# Substitutions in a minibinder against a molybdopterin biosynthesis protein

The target was a molybdopterin biosynthesis protein from Gammaproteobacteria.

Target sequence: MTFFNNNYANNECLGVVLAGGLSSRMGQDKAKLLRNNTDMLNFSKQLLIDSGISNIVVSGDQYDIPDKIKQSGPVGGIYSVLSNFPQAKALLILPVDLPFMTTKALANLRLKGELSQKATYFEGHSIPLYLPNNSYVELFLSTVFSSSVRVNITKPTAKTTNKSGPSIKALLQQVPHHAIQCHDNKALFNTNTPEQWQQAMKQF

Starting binder: SLEELDQKIAHFRGTMRTQDLDADGRPISETEENTVTLEADVAEVPKILGRFRGMEDHPRVRTIVTLNPDPESAELLARRAQ

Structure prediction before any mutation:
């Protein structure tokens, strides 16, 4: 059955949990923090499943898809996933640090992204992200991660920015994108510090 | 040699015009025009140009890309094609 899945055939979207990166402010792997009787990794995977995603991978050096390029941030994780799954038509990308995220919010994000065919995110937050795998994305990733190609697209008020690796915000500036409203403010609360995690735990 | 040719750098300059479309394919923004420059190993040129061409297929953004090689790059690409 895993070779043919009616949900995948009707749902050409790969789920991605971003579990990699340094958890220095937290002092431990955020993916392993316990939310009741499950860890945040399994909670996040279940959210994607319940939102209708059939195929899910975990991005991270000790998980399904390690980073091809060390210390390349979440864009490096996206690059590694698409390198392993070049036929995926889109990604629905969820970070591991949103303990109040809901299936309803993710399903709406996916729907709006599928209808627009644009990179779709909640206003003020570059992740979670619905990311179509199109030529804009392919060009951005090849430009960032290849030394044999340089592309400059200069706008009348263009900014030259070059930083500590590419950000999801930088990706969004180079591809068709659309912000939507999340009607559940709590869903986007992220836990990056032990204090934030303790605050979240009071509400489980 | 072919290997030496493939390692040379081709230079392109041109424009990218973009405009948002509604679901029926009608324009809903003004056309934005940007200058584009491309530098790529000769070996990578067909793949990169293919990606620019693929941008023109988006259903919600009209994209028109015009890229022209400089004379030296045009010579390199012509030699590579033979």
């Amino acid at each position: 059955m895993t070779f043919f899945n009616n949900n995948y055939a009707n749902n050409e979207c790969l789920g991605v949990v971003l579990a990699g990166g340094l958890s220095s402010r937290m002092g431990q792997d955020k993916a392993k923090l316990l939310r009741n009787n499950t860890d945040m990794l399994n909670f996040s995977k279940q959210l994607l499943i319940d939102s209708g995603i059939s195929n899910i991978v975990v991005s991270g050096d000790q998980y399904d898809i390690p980073d091809k390029i060390k210390q390349s941030g979440p864009v490096g994780g996206i690059y590694s996933v698409l390198s392993n799954f070049p036929q995926a038509k889109a990604l629905l990308i969820l970070p591991v640090d949103l303990p109040f995220m809901t299936t309803k919010a993710l399903a709406n994000l996916r729907l709006k992204g599928e209808l627009s065919q644009k990179a779709t995110y909640f206003e003020g937050h570059s992740i979670p992200l619905y990311l179509p795998n199109n030529s804009y994305v392919e060009l951005f990733l090849s430009t960032v991660f290849s030394s044999s190609v340089r592309v400059n697209i200069t706008k009348p008020t263009a900014k030259t920015t070059n930083k500590s690796g590419p950000s999801i915000k930088a990706l969004l500036q180079q591809v068709p994108h659309h912000a939507i409203q999340c009607h559940d403010n709590k869903a986007l609360f992220n836990t990056n510090t032990p204090e934030q995690w303790q605050q979240a735990m009071k509400q489980f | 040699s072919l290997e030496e040719l493939d390692q040379k750098i081709a230079h392109f300059r041109g424009t990218m015009r973009t405009q948002d479309l509604d679901a029926d394919g009608r324009p809903i923004s003004e056309t934005e025009e940007n200058t584009v420059t491309l530098e790529a190993d000769v070996a990578e040129v067909p793949k990169i140009l293919g990606r620019f061409r693929g941008m023109e297929d988006h259903p919600r953004v009209r994209t028109i890309v015009t890229l022209n090689p400089d004379p030296e790059s045009a010579e390199l690409l012509a030699r590579r094609a033979q």

Every structure and every effect on binding described here was a computational prediction, and none was measured.

## Round 1: N34Y + I48R

With N34Y + I48R in the binder, the target was predicted to be engaged far worse than by the starting design. Binder N34, on strand 2, had rested against target I153, T154 and K155, and I48, on helix 2, against target V149. The variant could not be placed reliably. Putting a charged arginine against a hydrophobic valine was a plausible cause, though this round alone could not separate the substitutions.

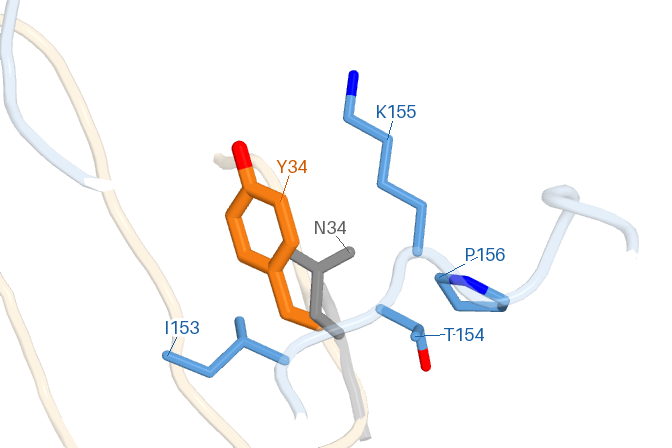
Binder N34Y beside target I153, T154, K155 and P156, with the old side chain gray, the new one orange and target residues blue. These views use one predicted model apiece and draw its polar contacts as dashes; the text counts only contacts that most of the models share.

## Round 2: V36S + G54N

Bearing V36S + G54N, the binder was predicted to bind far less strongly. V36, on strand 2, had packed against target I153, while G54, on helix 2, only grazed target S135. No dependable binding pose emerged. Serine may have given up useful hydrophobic contact, or asparagine may have crowded the space left by glycine.

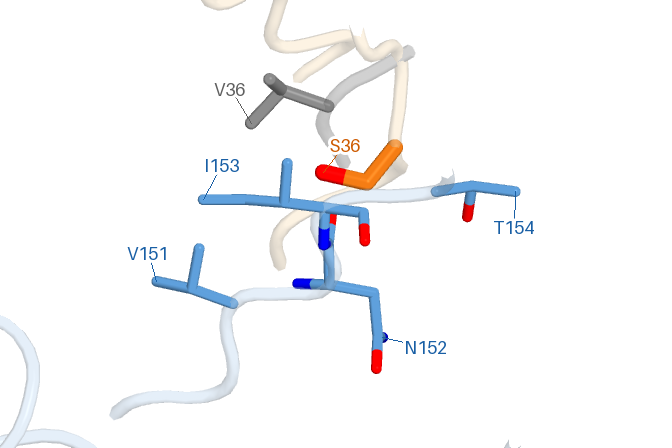
Binder V36S, overlaid on the earlier design's pose, near target V151, N152, I153 and T154.

## Round 3: E39Q + P59L

The binder with E39Q + P59L was a comparable predicted hit to the running best, so the starting design stayed. Position 39, on strand 2, kept its backbone hydrogen bond to target R150, which needs no particular side chain. Loop residue 59 lost its steady contact with target Q117, suggesting that this contact mattered little.

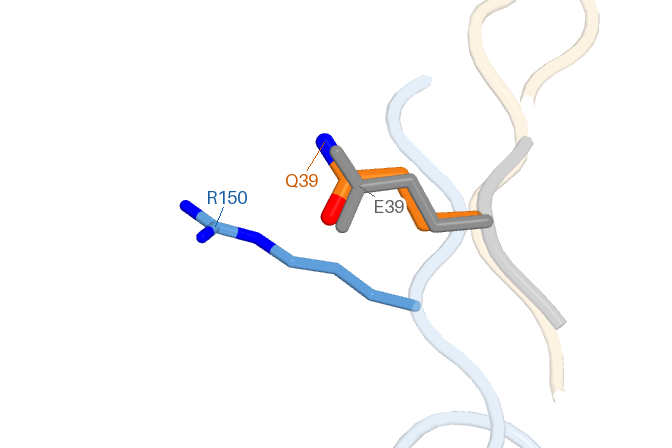
Binder E39Q next to target R150.

## Round 4: E39K + E44V

Once E39K + E44V was made, predicted recognition of the target continued about unaltered, and neither substitution was kept. The backbone bond from position 39 to target R150 survived the charge reversal. On helix 2, position 44 traded packing against target V149 for packing against S148.

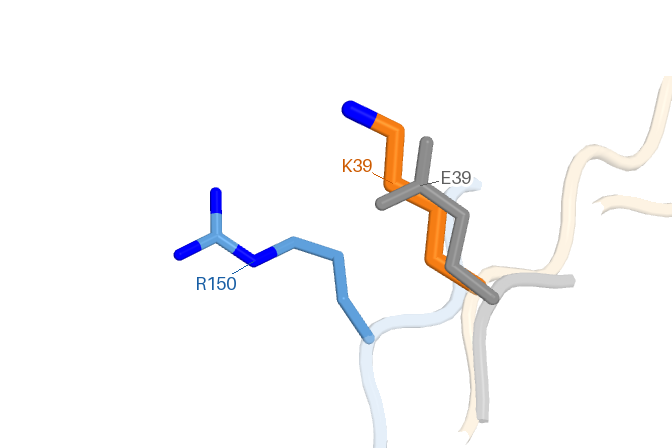
Binder E39K next to target R150.

## Round 5: D20P + F52V

With D20P + F52V in place, modelled engagement was far worse than for the running best. D20, on strand 1, had formed a salt bridge with target K118, and F52, on helix 2, had covered target L139 and V151. The variant's position on the target was uncertain. Proline removes the charge and can disrupt a strand, while valine fills much less space than phenylalanine, so either could have been responsible.

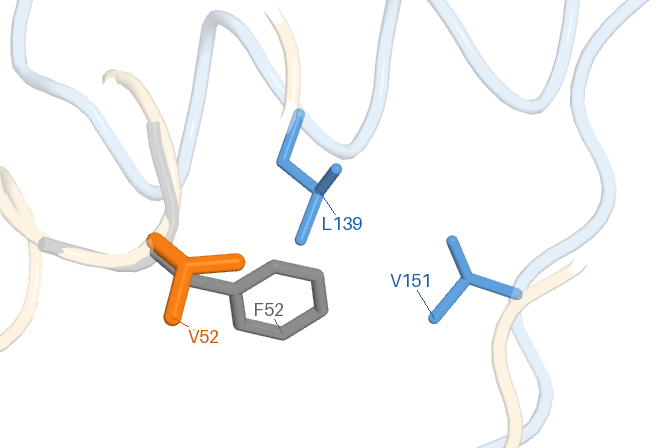
Binder F52V, overlaid on the earlier design's pose, with target L139 and V151.

## Round 6: I9E + N34Y

Bearing I9E + N34Y, the binder was predicted to bind more strongly, and it became the running best. I9, on strand 1, had made no consistent contact, whereas E9 formed a salt bridge with target R150. Binder E39 also gained packing against that arginine. Y34 lay against target I153, T154 and K155, as asparagine had.

The new charge pair, the broader aromatic surface or both may have helped. Since Y34 was tolerated here, I48R became the likelier culprit in round 1.

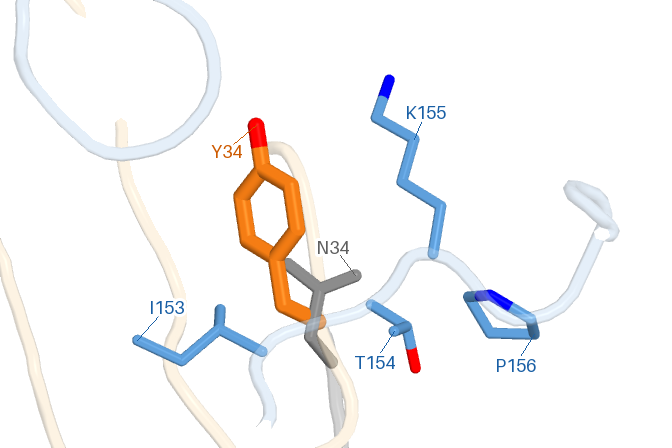
Binder N34Y alongside target I153, T154, K155 and P156.

## Round 7: H58N + R60S

The binder with H58N + R60S was a far weaker predicted hit than the running best. In the binder's loop, H58 had hydrogen-bonded to the backbone of target Q117 and packed against Q117 and Y136, but N58 made only glancing contacts. R60 had bonded to the backbone of target L115 and leaned on S116, while S60 bonded to the backbone of target S116 and touched K118. The shorter side chains apparently could not reproduce the loop's original fit.

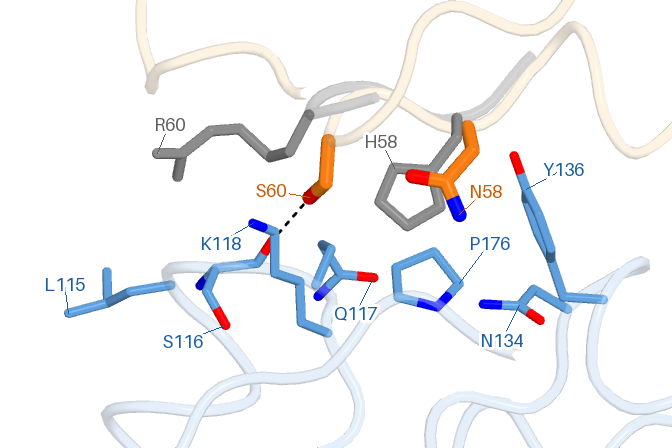
Binder H58N + R60S among target L115, S116, Q117, K118, N134, Y136 and P176.

## Round 8: E39L + G54Y

When E39L + G54Y was made, predicted recognition deteriorated sharply, leaving no trustworthy pose. In the running best, E39 had a salt bridge to target R150 as well as its packing and backbone bond. Leucine cannot form that bridge, but position 39 had already tolerated losing its negative charge. I would therefore suspect the bulky tyrosine, placed where glycine had just brushed target S135.

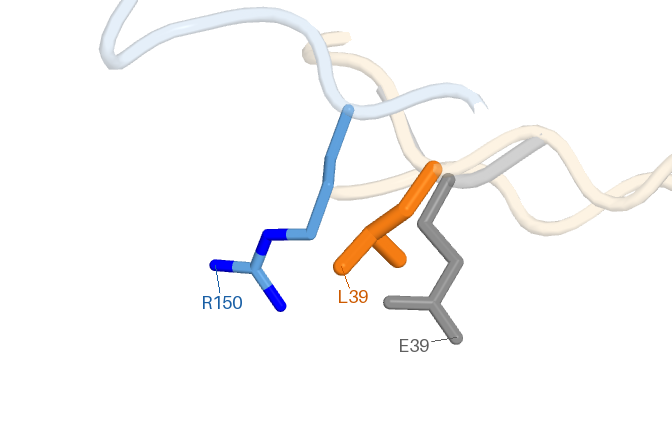
Binder E39L next to target R150.

## Round 9: I48W + V61S

With I48W + V61S in place, the target was predicted to be engaged far worse, and no convincing complex was found. I48 had contacted target V149, and V61, on strand 3, had sat against target P176. Tryptophan may have been too large despite being hydrophobic, and serine offers little nonpolar surface to a proline ring.

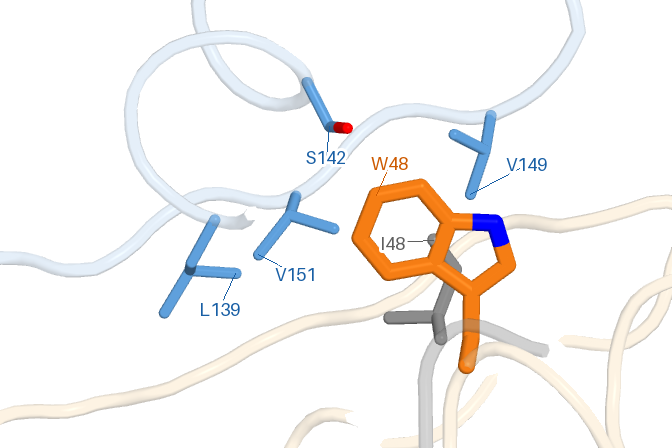
Binder I48W near target L139, S142, V149 and V151.

## Round 10: T35S + R60G

Bearing T35S + R60G, the binder was expected to bind far less strongly. S35 retained the backbone hydrogen bond from strand 2 to target T154. G60, however, lost the contacts with target L115 and S116 and only skimmed K118. That pointed toward position 60, where glycine may also have loosened the loop, though serine's weaker preference for strands could have contributed.

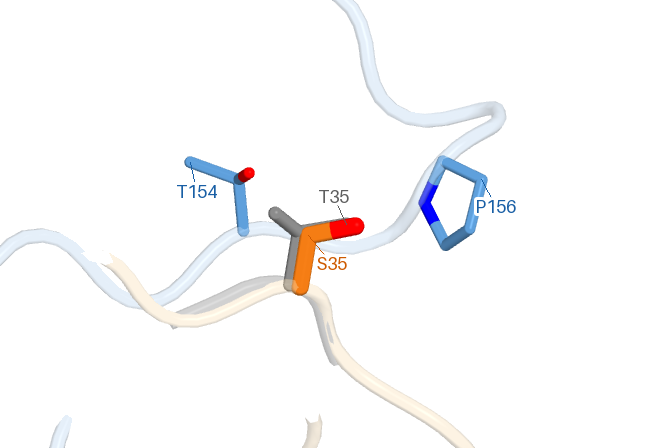
Binder T35S beside target T154 and P156.

## Round 11: T37N + E39M + T63I

The binder with T37N + E39M + T63I was a far weaker computed hit than the running best. N37 and M39 kept their backbone bonds to target N152 and R150, but the salt bridge from position 39 disappeared. On strand 3, I63 packed against target Y136 where threonine had hydrogen-bonded to it, and the backbone of binder M55 picked up a bond to that tyrosine. The lost polar contacts, or asparagine's poorer fit to a strand, may have explained the drop.

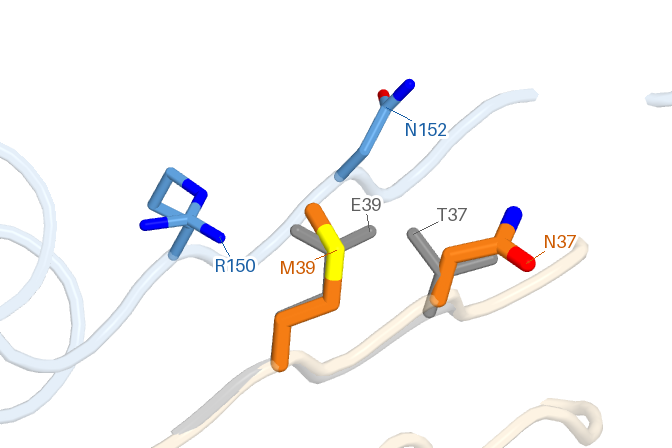
Binder T37N + E39M with target R150 and N152.

## Round 12: D41K + P46A + R51I

Once D41K + P46A + R51I was made, predicted recognition improved, and all three joined I9E + N34Y in the running best. On helix 2, R51 had formed a salt bridge with target E138 and a hydrogen bond with S142. I51 instead packed against target S135, E138 and L139, and binder F52 regained contact with target V151. K41 kept the backbone bond and packing at target S148, while position 46 had no steady contact before or after.

Nonpolar packing may have suited this target helix better than the polar links did. Replacing proline could also have steadied helix 2, so no single substitution earned the credit.

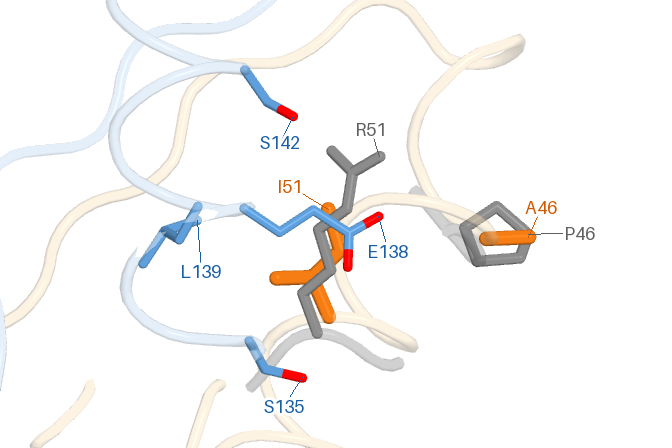
Binder P46A + R51I with target S135, E138, L139 and S142.

## Round 13: D20E + T35H + E39W

With D20E + T35H + E39W in place, the target was predicted to be engaged about as well as by the running best, which stayed. E20 preserved the salt bridge to target K118. H35 and W39 kept their backbone bonds, with H35 adding contact to target P156 and W39 packing against R150 without a salt bridge. Binder E44 and F52 lost their packing against target V149 and V151, respectively, so gains and losses may have cancelled.

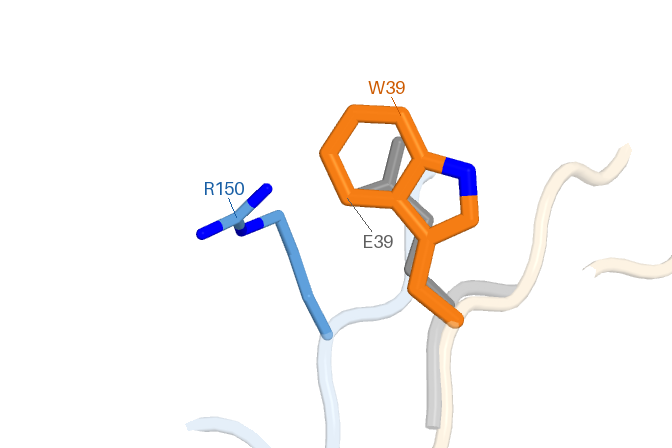
Binder E39W next to target R150.

## Round 14: A40L + I51V + T63N

Bearing A40L + I51V + T63N, the binder was predicted to bind less strongly. Each position kept its target partners: L40 touched V149, V51 touched S135, E138 and L139, and N63 hydrogen-bonded to Y136. Elsewhere, binder E32, I48 and F52 lost packing against target K155, L139 and V151, respectively. The altered side-chain sizes perhaps shifted the fit more than new hydrogen bonds from binder E44 and M55 could offset.

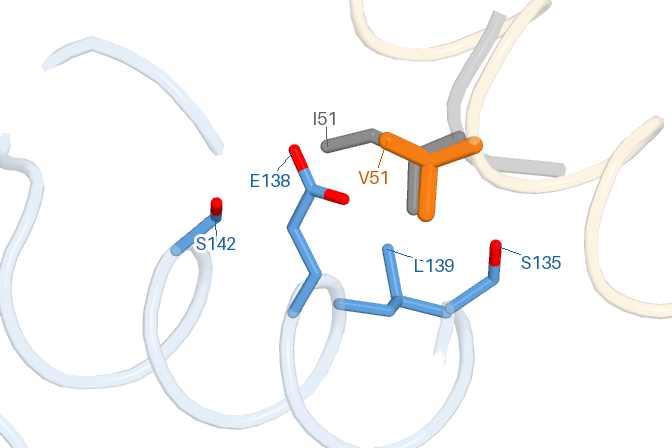
Binder I51V facing target S135, E138, L139 and S142.

## Round 15: A40N + H58N

The binder with A40N + H58N was a far weaker predicted hit. N58 again lacked the bond to target Q117 and no longer packed firmly against Y136 or P176. N40 still touched target V149, but binder K41 lost its backbone bond to target S148, and binder E32 and E44 lost packing. Both the loop and strand 2 seemed disturbed, so H58N could not take all the blame.

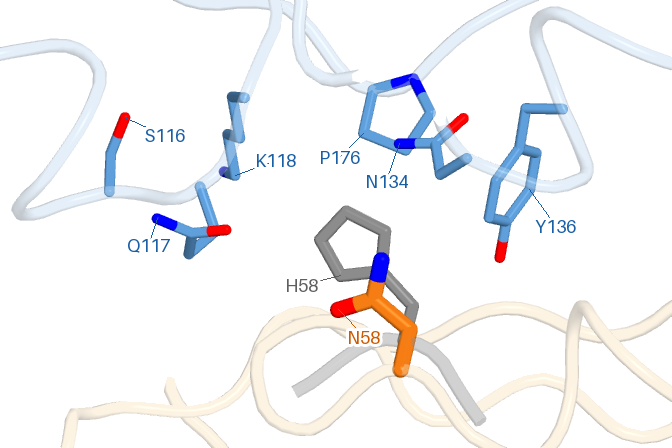
Binder H58N among target S116, Q117, K118, N134, Y136 and P176.

## Round 16: E32D + R60T + V61E

When E32D + R60T + V61E was made, predicted recognition deteriorated. D32, on strand 2, kept the salt bridge to target K155 but lost its packing there. T60 hydrogen-bonded to the backbone of target S116 instead of L115, and E61 still lay against target P176. Shorter reach at positions 32 and 60, or a charge beside the proline ring, could have accounted for the loss.

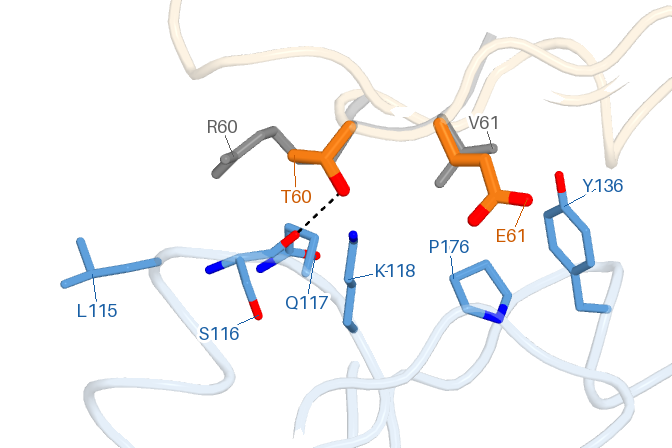
Binder R60T + V61E near target L115, S116, Q117, K118, Y136 and P176.

## Round 17: E39I + A40E + R60K

With E39I + A40E + R60K in place, modelled engagement was far worse than for the running best. I39 kept its backbone bond and packing at target R150 but had no salt bridge. E40 scarcely reached target V149, and binder K41 lost its backbone bond to target S148. K60 only brushed target L115, S116 and K118, suggesting that positive charge alone could not replace arginine's reach and hydrogen bonding.

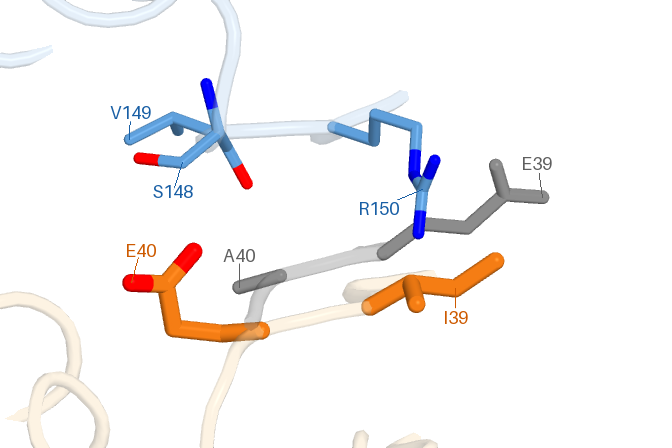
Binder E39I + A40E beside target S148, V149 and R150.

## The final design and what the predictions favored

The overall best came from round 12 and carried I9E + N34Y + D41K + P46A + R51I. It was predicted to bind far better than the starting design, with a confidently modelled interface.

Final binder: SLEELDQKEAHFRGTMRTQDLDADGRPISETEEYTVTLEAKVAEVAKILGIFRGMEDHPRVRTIVTLNPDPESAELLARRAQ

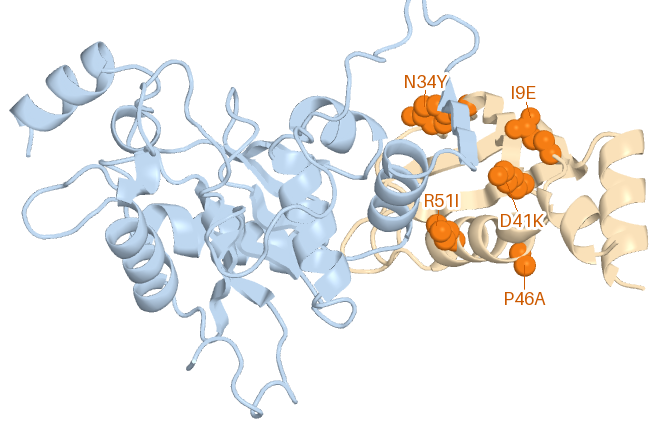
The whole final complex, with the target pale blue, the binder pale orange and side chains that differ from the start as orange spheres.

The predictions favored a binder strand paired with target S148 to T154 through the backbones of positions 35, 37, 39 and 41. Position 39 accepted varied side chains, whereas every variant that replaced the small A40 fared worse. Binder M16, Y34 and V36 covered target I153, and acidic residues at 9, 20 and 32 met target R150, K118 and K155, respectively.

Beside that strand, the favored surface was hydrophobic, with binder I48, I51, F52 and M55 gathered around target L139, V149 and V151. Binder H58 and R60 supplied hydrogen bonds to the backbone of the target's L115 to Q117 segment, with nonpolar V61 against target P176 and the T63 hydroxyl bonded to target Y136.

The predictions argued against charge or extra bulk at binder position 48, smaller side chains at 36 and 52, larger ones at 40 and 54, and replacing H58 or R60. Because every round combined substitutions, each of these position-specific preferences remained an inference.